Design review of a minibinder against a DUF7910 domain-containing protein

The target was a DUF7910 domain-containing protein from unclassified Candidatus Tectomicrobia, possibly a single domain of it.

Target sequence: MKTKLRLLGLFMGLLLGASALTPAPVSGALPAGFKGHIGKFFSADFGSGTTVNWGQVWANKTFPGSWEQFQIIPLGACTFAFRSTYNGKYVSADRNKGGLIIADRNSIGPWERFQFQNAGGGYYGLKNSNGMWVSVQPNGMVIANRSAVGPWEKIALFEIARIPCPPAPFCPTPMPAPPC

Starting binder sequence: QRLTAKEALVDFYNRHRDRLSASDSEELLRIYLALRRDPNDPAARRAFRRFRRRFYRRHPDAAGQ

A model of the two together, with the target as the first chain:
Amino acid sequence: MKTKLRLLGLFMGLLLGASALTPAPVSGALPAGFKGHIGKFFSADFGSGTTVNWGQVWANKTFPGSWEQFQIIPLGACTFAFRSTYNGKYVSADRNKGGLIIADRNSIGPWERFQFQNAGGGYYGLKNSNGMWVSVQPNGMVIANRSAVGPWEKIALFEIARIPCPPAPFCPTPMPAPPC
Amino acid sequence: QRLTAKEALVDFYNRHRDRLSASDSEELLRIYLALRRDPNDPAARRAFRRFRRRFYRRHPDAAGQ
């Protein structure tokens, strides 16, 4: 099921049958912020006229507004997509731009698939489908271009909603169901 | 349909993000975290009301938004 999931871009796939994009939330996906190791939130810049790439992600904000909130969508096999709560765009590691992180896609292809890996201290490495780690550069640019997890690749999750039984989205450590 | 206090704070941030300094945003985050812990925290609710009053004094063109 994808269910629906939808959000979608147009699918060529026959099985879904969807004829229109809808921004409905994916079941079980909770919004979260991403913080670089210096404590700034990832922000998809949807402002007019100020960035080279509309929806380019920078680690430069101190409050998780709508441009800093993403739904974490489990795709199976320890893989996740991230969907902007502002406009439903999927976060992509754009391989035509060296792995630059941009929230501009309507559907989930290979560039929109990520894995978490525990990096200790409440941090995670975030790896794209090409095996590169997401990194926050000194100027705040976010890009999936590193072959290992160092300080710039350590990312913390910030829960937007508090829930009693948070999901366990991470691999390779399947978590037992939290006590509720 | 009425927003919760936490939802109202996020909506306020989204409407005014171009007028909020980094220091303003840090203060709003502290209030947000208090409201996430306890939505009815009277000190957090007062802090948000005081923040908004100071904000609209500095930005009278934004009043009523």

All structures and binding outcomes described here came from computational prediction, and none was measured.

The first candidate changed leucine 29 to methionine in the binder's second helix. Taken on its own, the swap was predicted to favor binding. Leu29 had only grazed the target's Thr62, Phe63, Pro64 and Phe158, whereas Met29 settled against Phe41, Phe63, Pro64 and Phe158. The longer, unbranched side chain probably reached further into this largely aromatic patch. This became the best design so far.

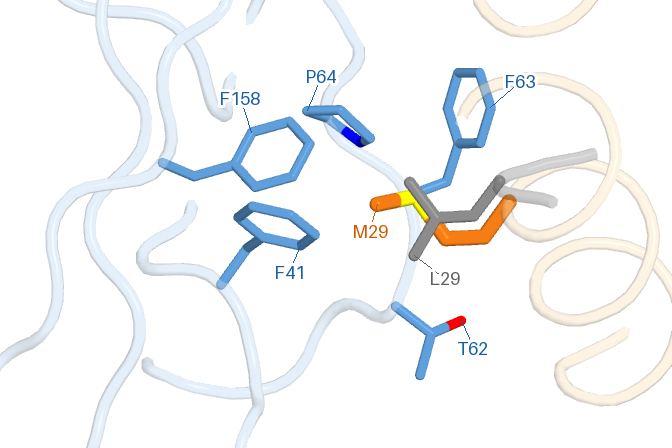
Leucine 29 to methionine beside target Phe41, Phe63, Pro64 and Phe158, with the old side chain in gray, the new one in orange and the target's residues in blue. Only one of the repeated predictions is pictured each time, with dashes for its possible hydrogen bonds; some don't hold up in repeat predictions, and the text doesn't count them.

The next swap, arginine 17 to lysine in the binder's first helix, yielded a far looser predicted binder. Arg17 had rested on the target's Trp67 and formed a salt bridge with Glu68, while the lysine candidate could not be placed on the target with confidence. Lysine kept the positive charge, so the reach and flat guanidinium group of arginine seemed to matter too.

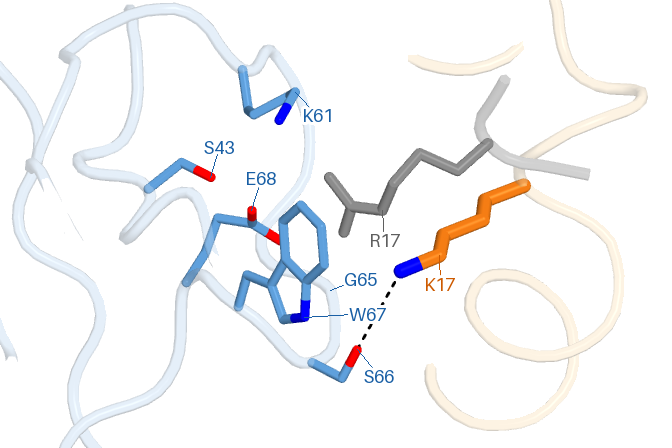
Arginine 17 to lysine, with target Lys61, Trp67 and Glu68.

All told, the candidate changing serine 25 to methionine was expected to bind much more weakly. Ser25, in the binder's second helix, had made only glancing contact with the target's Thr62 and Phe63. No reliable complex emerged with methionine, which suggested there was little room for a larger side chain beside that loop.

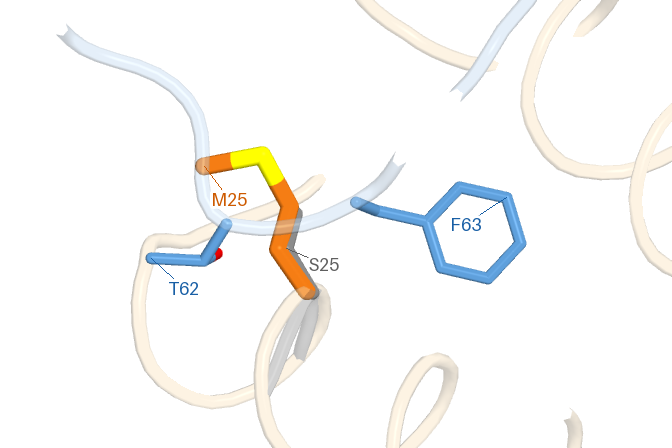
Serine 25 to methionine, laid onto the earlier design's pose, with target Thr62 and Phe63.

Changing the binder's arginine 17 to methionine appeared in the prediction to disfavor binding heavily, and left the binding mode uncertain. Methionine could in principle lie against the target's Trp67, but had no charge to pair with Glu68. Together with the lysine result, this implied that neither charge nor a long nonpolar chain alone could stand in for arginine.

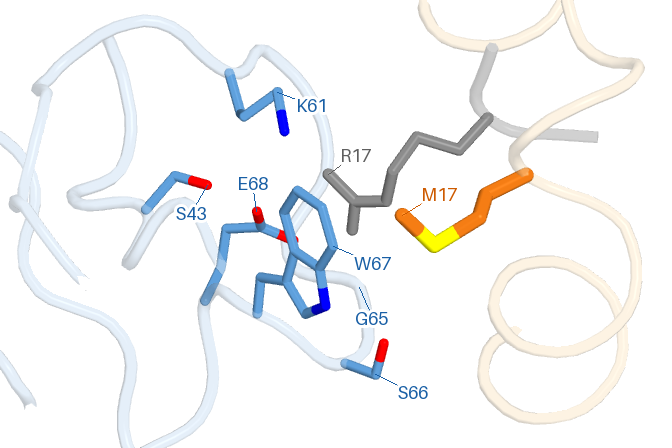
Arginine 17 to methionine, with target Lys61, Trp67 and Glu68.

Swapping arginine 36 to tyrosine, in the binder's second helix, gave a far looser binder in the model. Arg36 had lain against the target's Phe158 and hydrogen bonded to the backbone of Glu159. The tyrosine candidate had no trustworthy placement. A rigid ring may have been unable to follow the path by which arginine reached that backbone.

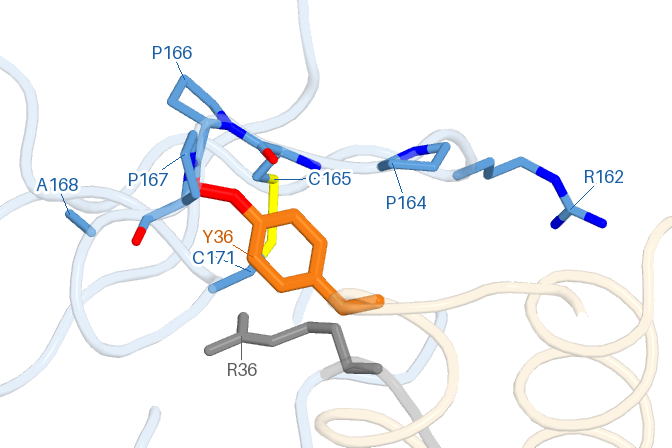
Arginine 36 to tyrosine, with target Arg162, Pro164, Cys165 and Pro166.

The candidate changing tyrosine 32 to phenylalanine, also in the second helix, was predicted to bind more strongly. Tyr32 had packed against the target's Phe63 and Phe158. Its hydrogen bond to the Ile160 backbone, present in the starting design, was already absent once Met29 was in place. Phe32 kept both aromatic neighbors and added Pro64 and Ile160. Shedding a hydroxyl that lacked a steady target partner plausibly let the ring sit more snugly. The best design so far now carried Met29 and Phe32.

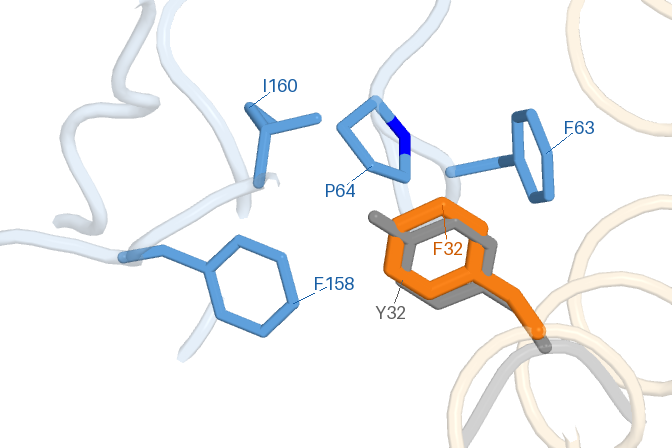
Tyrosine 32 to phenylalanine, with target Phe63, Pro64, Phe158 and Ile160.

By itself, changing asparagine 14 to glutamine in the binder's first helix was computed to be roughly neutral for binding. Asn14 had packed on the target's Ser66 and hydrogen bonded to both its backbone and its side chain. Gln14 kept the packing and the backbone bond but lost the side-chain bond, which therefore looked dispensable. Elsewhere, the binder's Arg17 came near the target's similarly charged Lys61. Asn14 was retained.

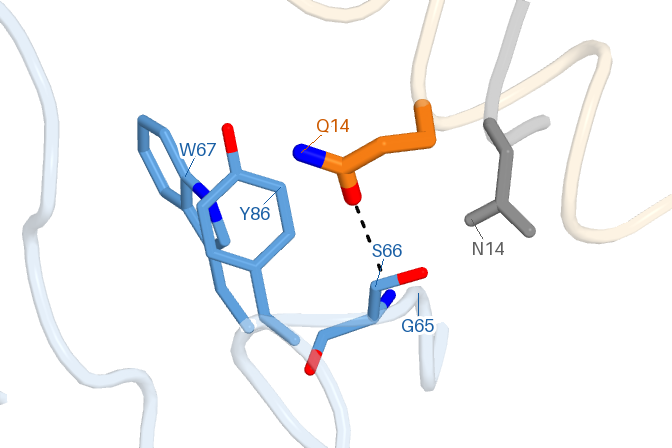
Asparagine 14 to glutamine, with target Gly65, Ser66, Trp67 and Tyr86.

Changing lysine 6 to phenylalanine in the same helix yielded a predicted binder about equivalent to the best design so far. Lys6 had hydrogen bonded to the backbone of the target's Ile160, and Phe6 leaned against that residue instead. The binder's Arg17 again approached the target's Lys61. The nonpolar contact seemed an even trade for the polar one, and Lys6 stayed.

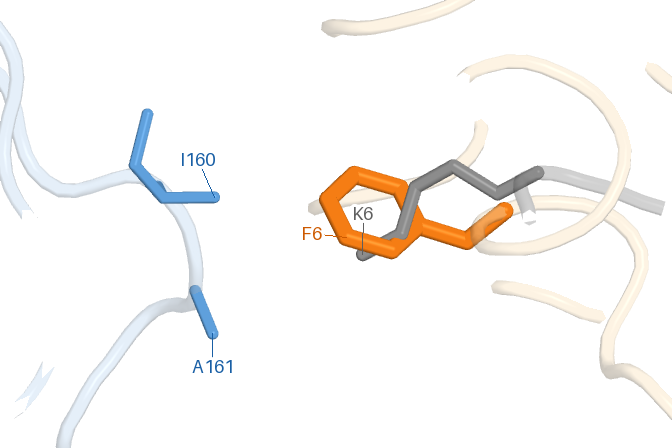
Lysine 6 to phenylalanine, with target Ile160 and Ala161.

Overall, the candidate changing tyrosine 13 to arginine was modelled as binding far more weakly. Tyr13, in the binder's first helix, had lain over the target's Phe63 and Gly65, and with arginine the prediction found no convincing arrangement. Glycine leaves the backbone exposed for a flat ring to cover, and a flexible, charged chain was probably a poor substitute.

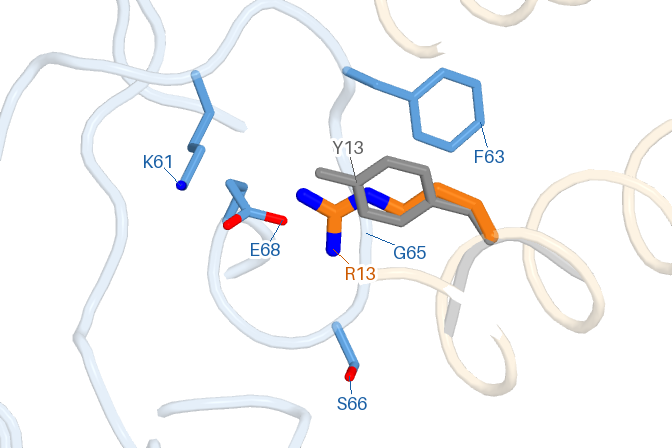
Tyrosine 13 to arginine, laid onto the earlier design's pose, with target Lys61, Phe63, Gly65 and Glu68.

Taken alone, changing leucine 33 to serine in the binder's second helix was predicted to disfavor binding. Leu33 had packed against the target's Phe158, while Ser33 made no lasting contact with the target. The small polar side chain likely left part of that ring uncovered.

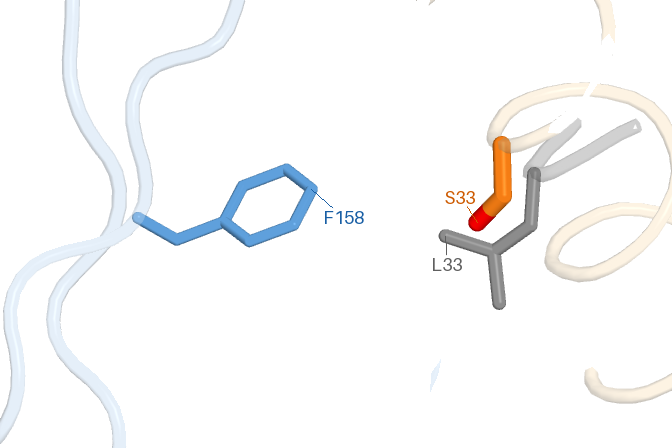
Leucine 33 to serine, with target Phe158.

Applied to the binder's second helix, the swap of leucine 28 to phenylalanine yielded a much looser predicted binder. Leu28 had been one of the side chains surrounding the target's Phe63, and the new candidate could not be positioned reliably. An aromatic partner can suit a phenylalanine, but here a broad, rigid ring may have crowded the space that Phe63 occupied.

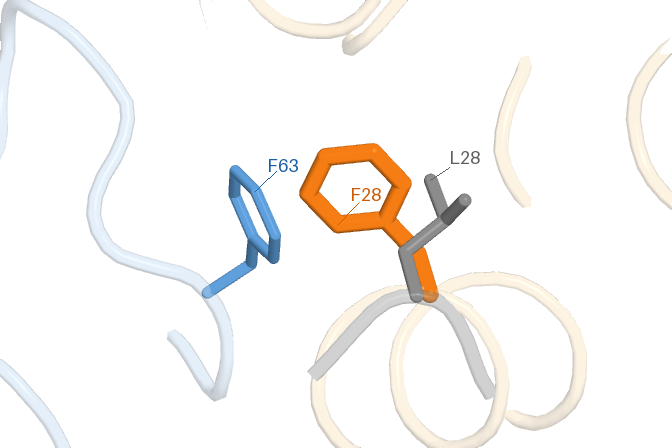
Leucine 28 to phenylalanine, laid onto the earlier design's pose, with target Phe63.

The candidate changing leucine 28 to methionine was expected to bind more strongly. Like leucine, Met28 packed on the target's Phe63, so the contacts alone did not explain the gain. Set beside the phenylalanine result, it suggested that a slim, flexible chain fitted around the target's ring better than a branched or rigid one. Met28 joined Met29 and Phe32 in the best design so far.

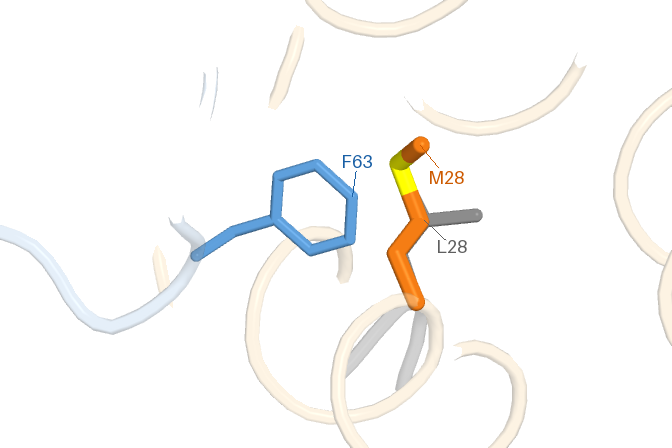
Leucine 28 to methionine, with target Phe63.

On its own, changing the binder's leucine 33 to histidine was computed to weaken binding. His33 still touched the target's Phe158, but the binder's Arg36, which by now lay against the target's Arg162, lost that packing along with the close approach of like charges. Since serine had also fared worse, the simplest inference was that Phe158 preferred a nonpolar partner at this position.

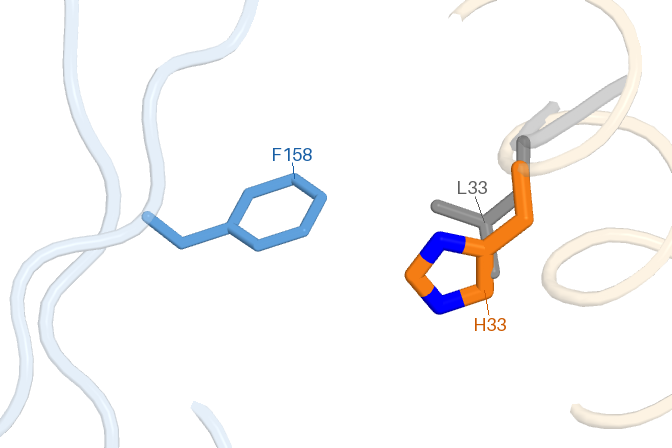
Leucine 33 to histidine, with target Phe158.

Swapping the binder's tyrosine 13 to tryptophan produced a far looser binder in the prediction. Trp13 covered the target's Phe63 and Gly65 as tyrosine had, and the binder's Val10 gained contact with Gly65, so the contacts offered no clear reason for the drop. With arginine also faring badly, the site seemed to depend on the particular size and shape of tyrosine.

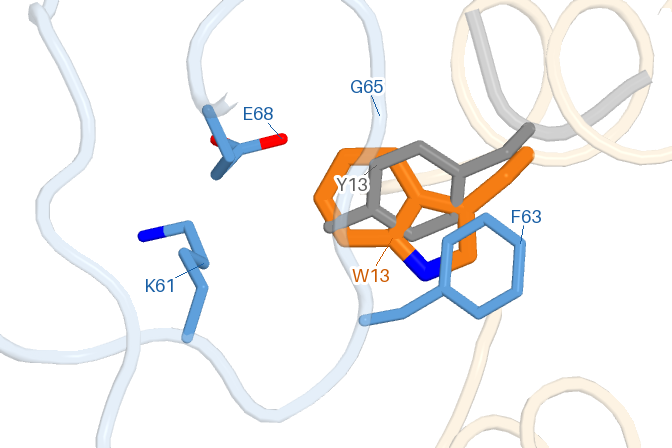
Tyrosine 13 to tryptophan, with target Lys61, Phe63, Gly65 and Glu68.

All told, the candidate changing the binder's serine 25 to tyrosine was predicted to bind much more weakly. Where serine had just brushed the target's Thr62 and Phe63, tyrosine left no dependable model of the complex. This echoed the methionine swap at the same position and supported the idea that the gap was too tight for a large side chain.

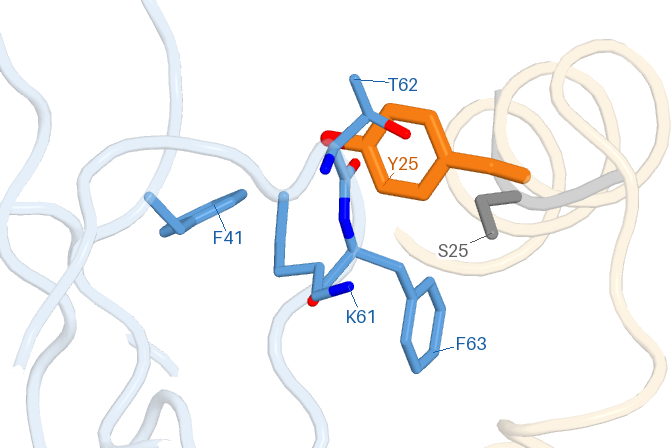
Serine 25 to tyrosine, laid onto the earlier design's pose, with target Phe41, Lys61, Thr62 and Phe63.

Taken on its own, changing the binder's arginine 36 to histidine appeared in the model to disfavor binding. Arg36 had packed along the target's Phe158, Ala161 and Arg162 and hydrogen bonded to the Glu159 backbone. His36 kept only the contact with Arg162. Removing the neighboring like charge apparently did not repay those losses, and as with tyrosine, a ring seemed unable to match arginine's flexible reach.

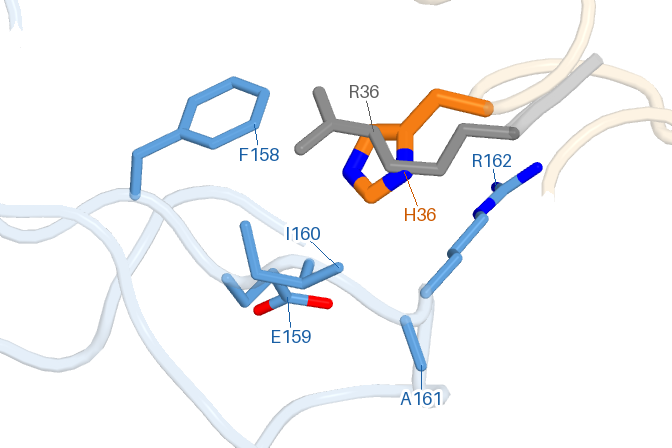
Arginine 36 to histidine, with target Phe158, Glu159, Ala161 and Arg162.

The best design overall carried three swaps: leucine 28 to methionine, leucine 29 to methionine and tyrosine 32 to phenylalanine. It was predicted to bind far better than the starting design, with a confidently modelled interface.

Final binder sequence: QRLTAKEALVDFYNRHRDRLSASDSEEMMRIFLALRRDPNDPAARRAFRRFRRRFYRRHPDAAGQ

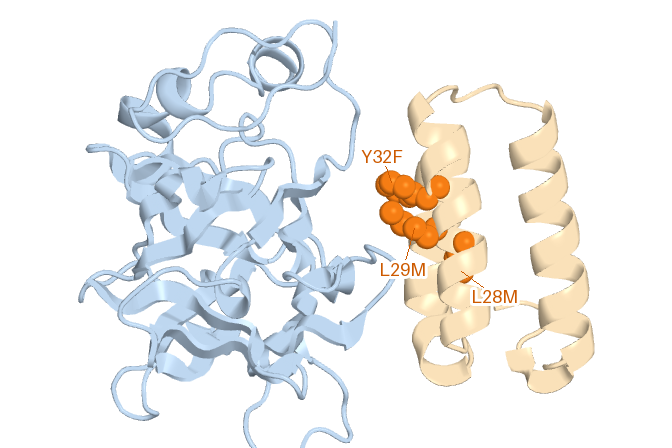
The final complex, with the target in pale blue, the binder in pale orange and the side chains that differ from the start as orange spheres.

The predictions favored a binder that enclosed the target's Phe63 and covered Phe158 with nonpolar side chains. The binder's Leu9, Val10, Tyr13, Met28, Met29 and Phe32 all met Phe63, while Met29, Phe32 and Leu33 met Phe158. Flexible methionines were preferred at 28 and 29, phenylalanine at 32, leucine at 33 and tyrosine at 13. Around this core, the models favored Arg17 against the target's Trp67 and Glu68, and Arg36 reaching the Glu159 backbone, even though each sat near a positive target residue. Position 14 accepted either amide for bonding to the target's Ser66 backbone, and position 6 accepted lysine or phenylalanine beside Ile160. The predictions argued against bulk at 25, a phenylalanine ring at 28, polar residues at 33, and every replacement tried for Tyr13, Arg17 and Arg36.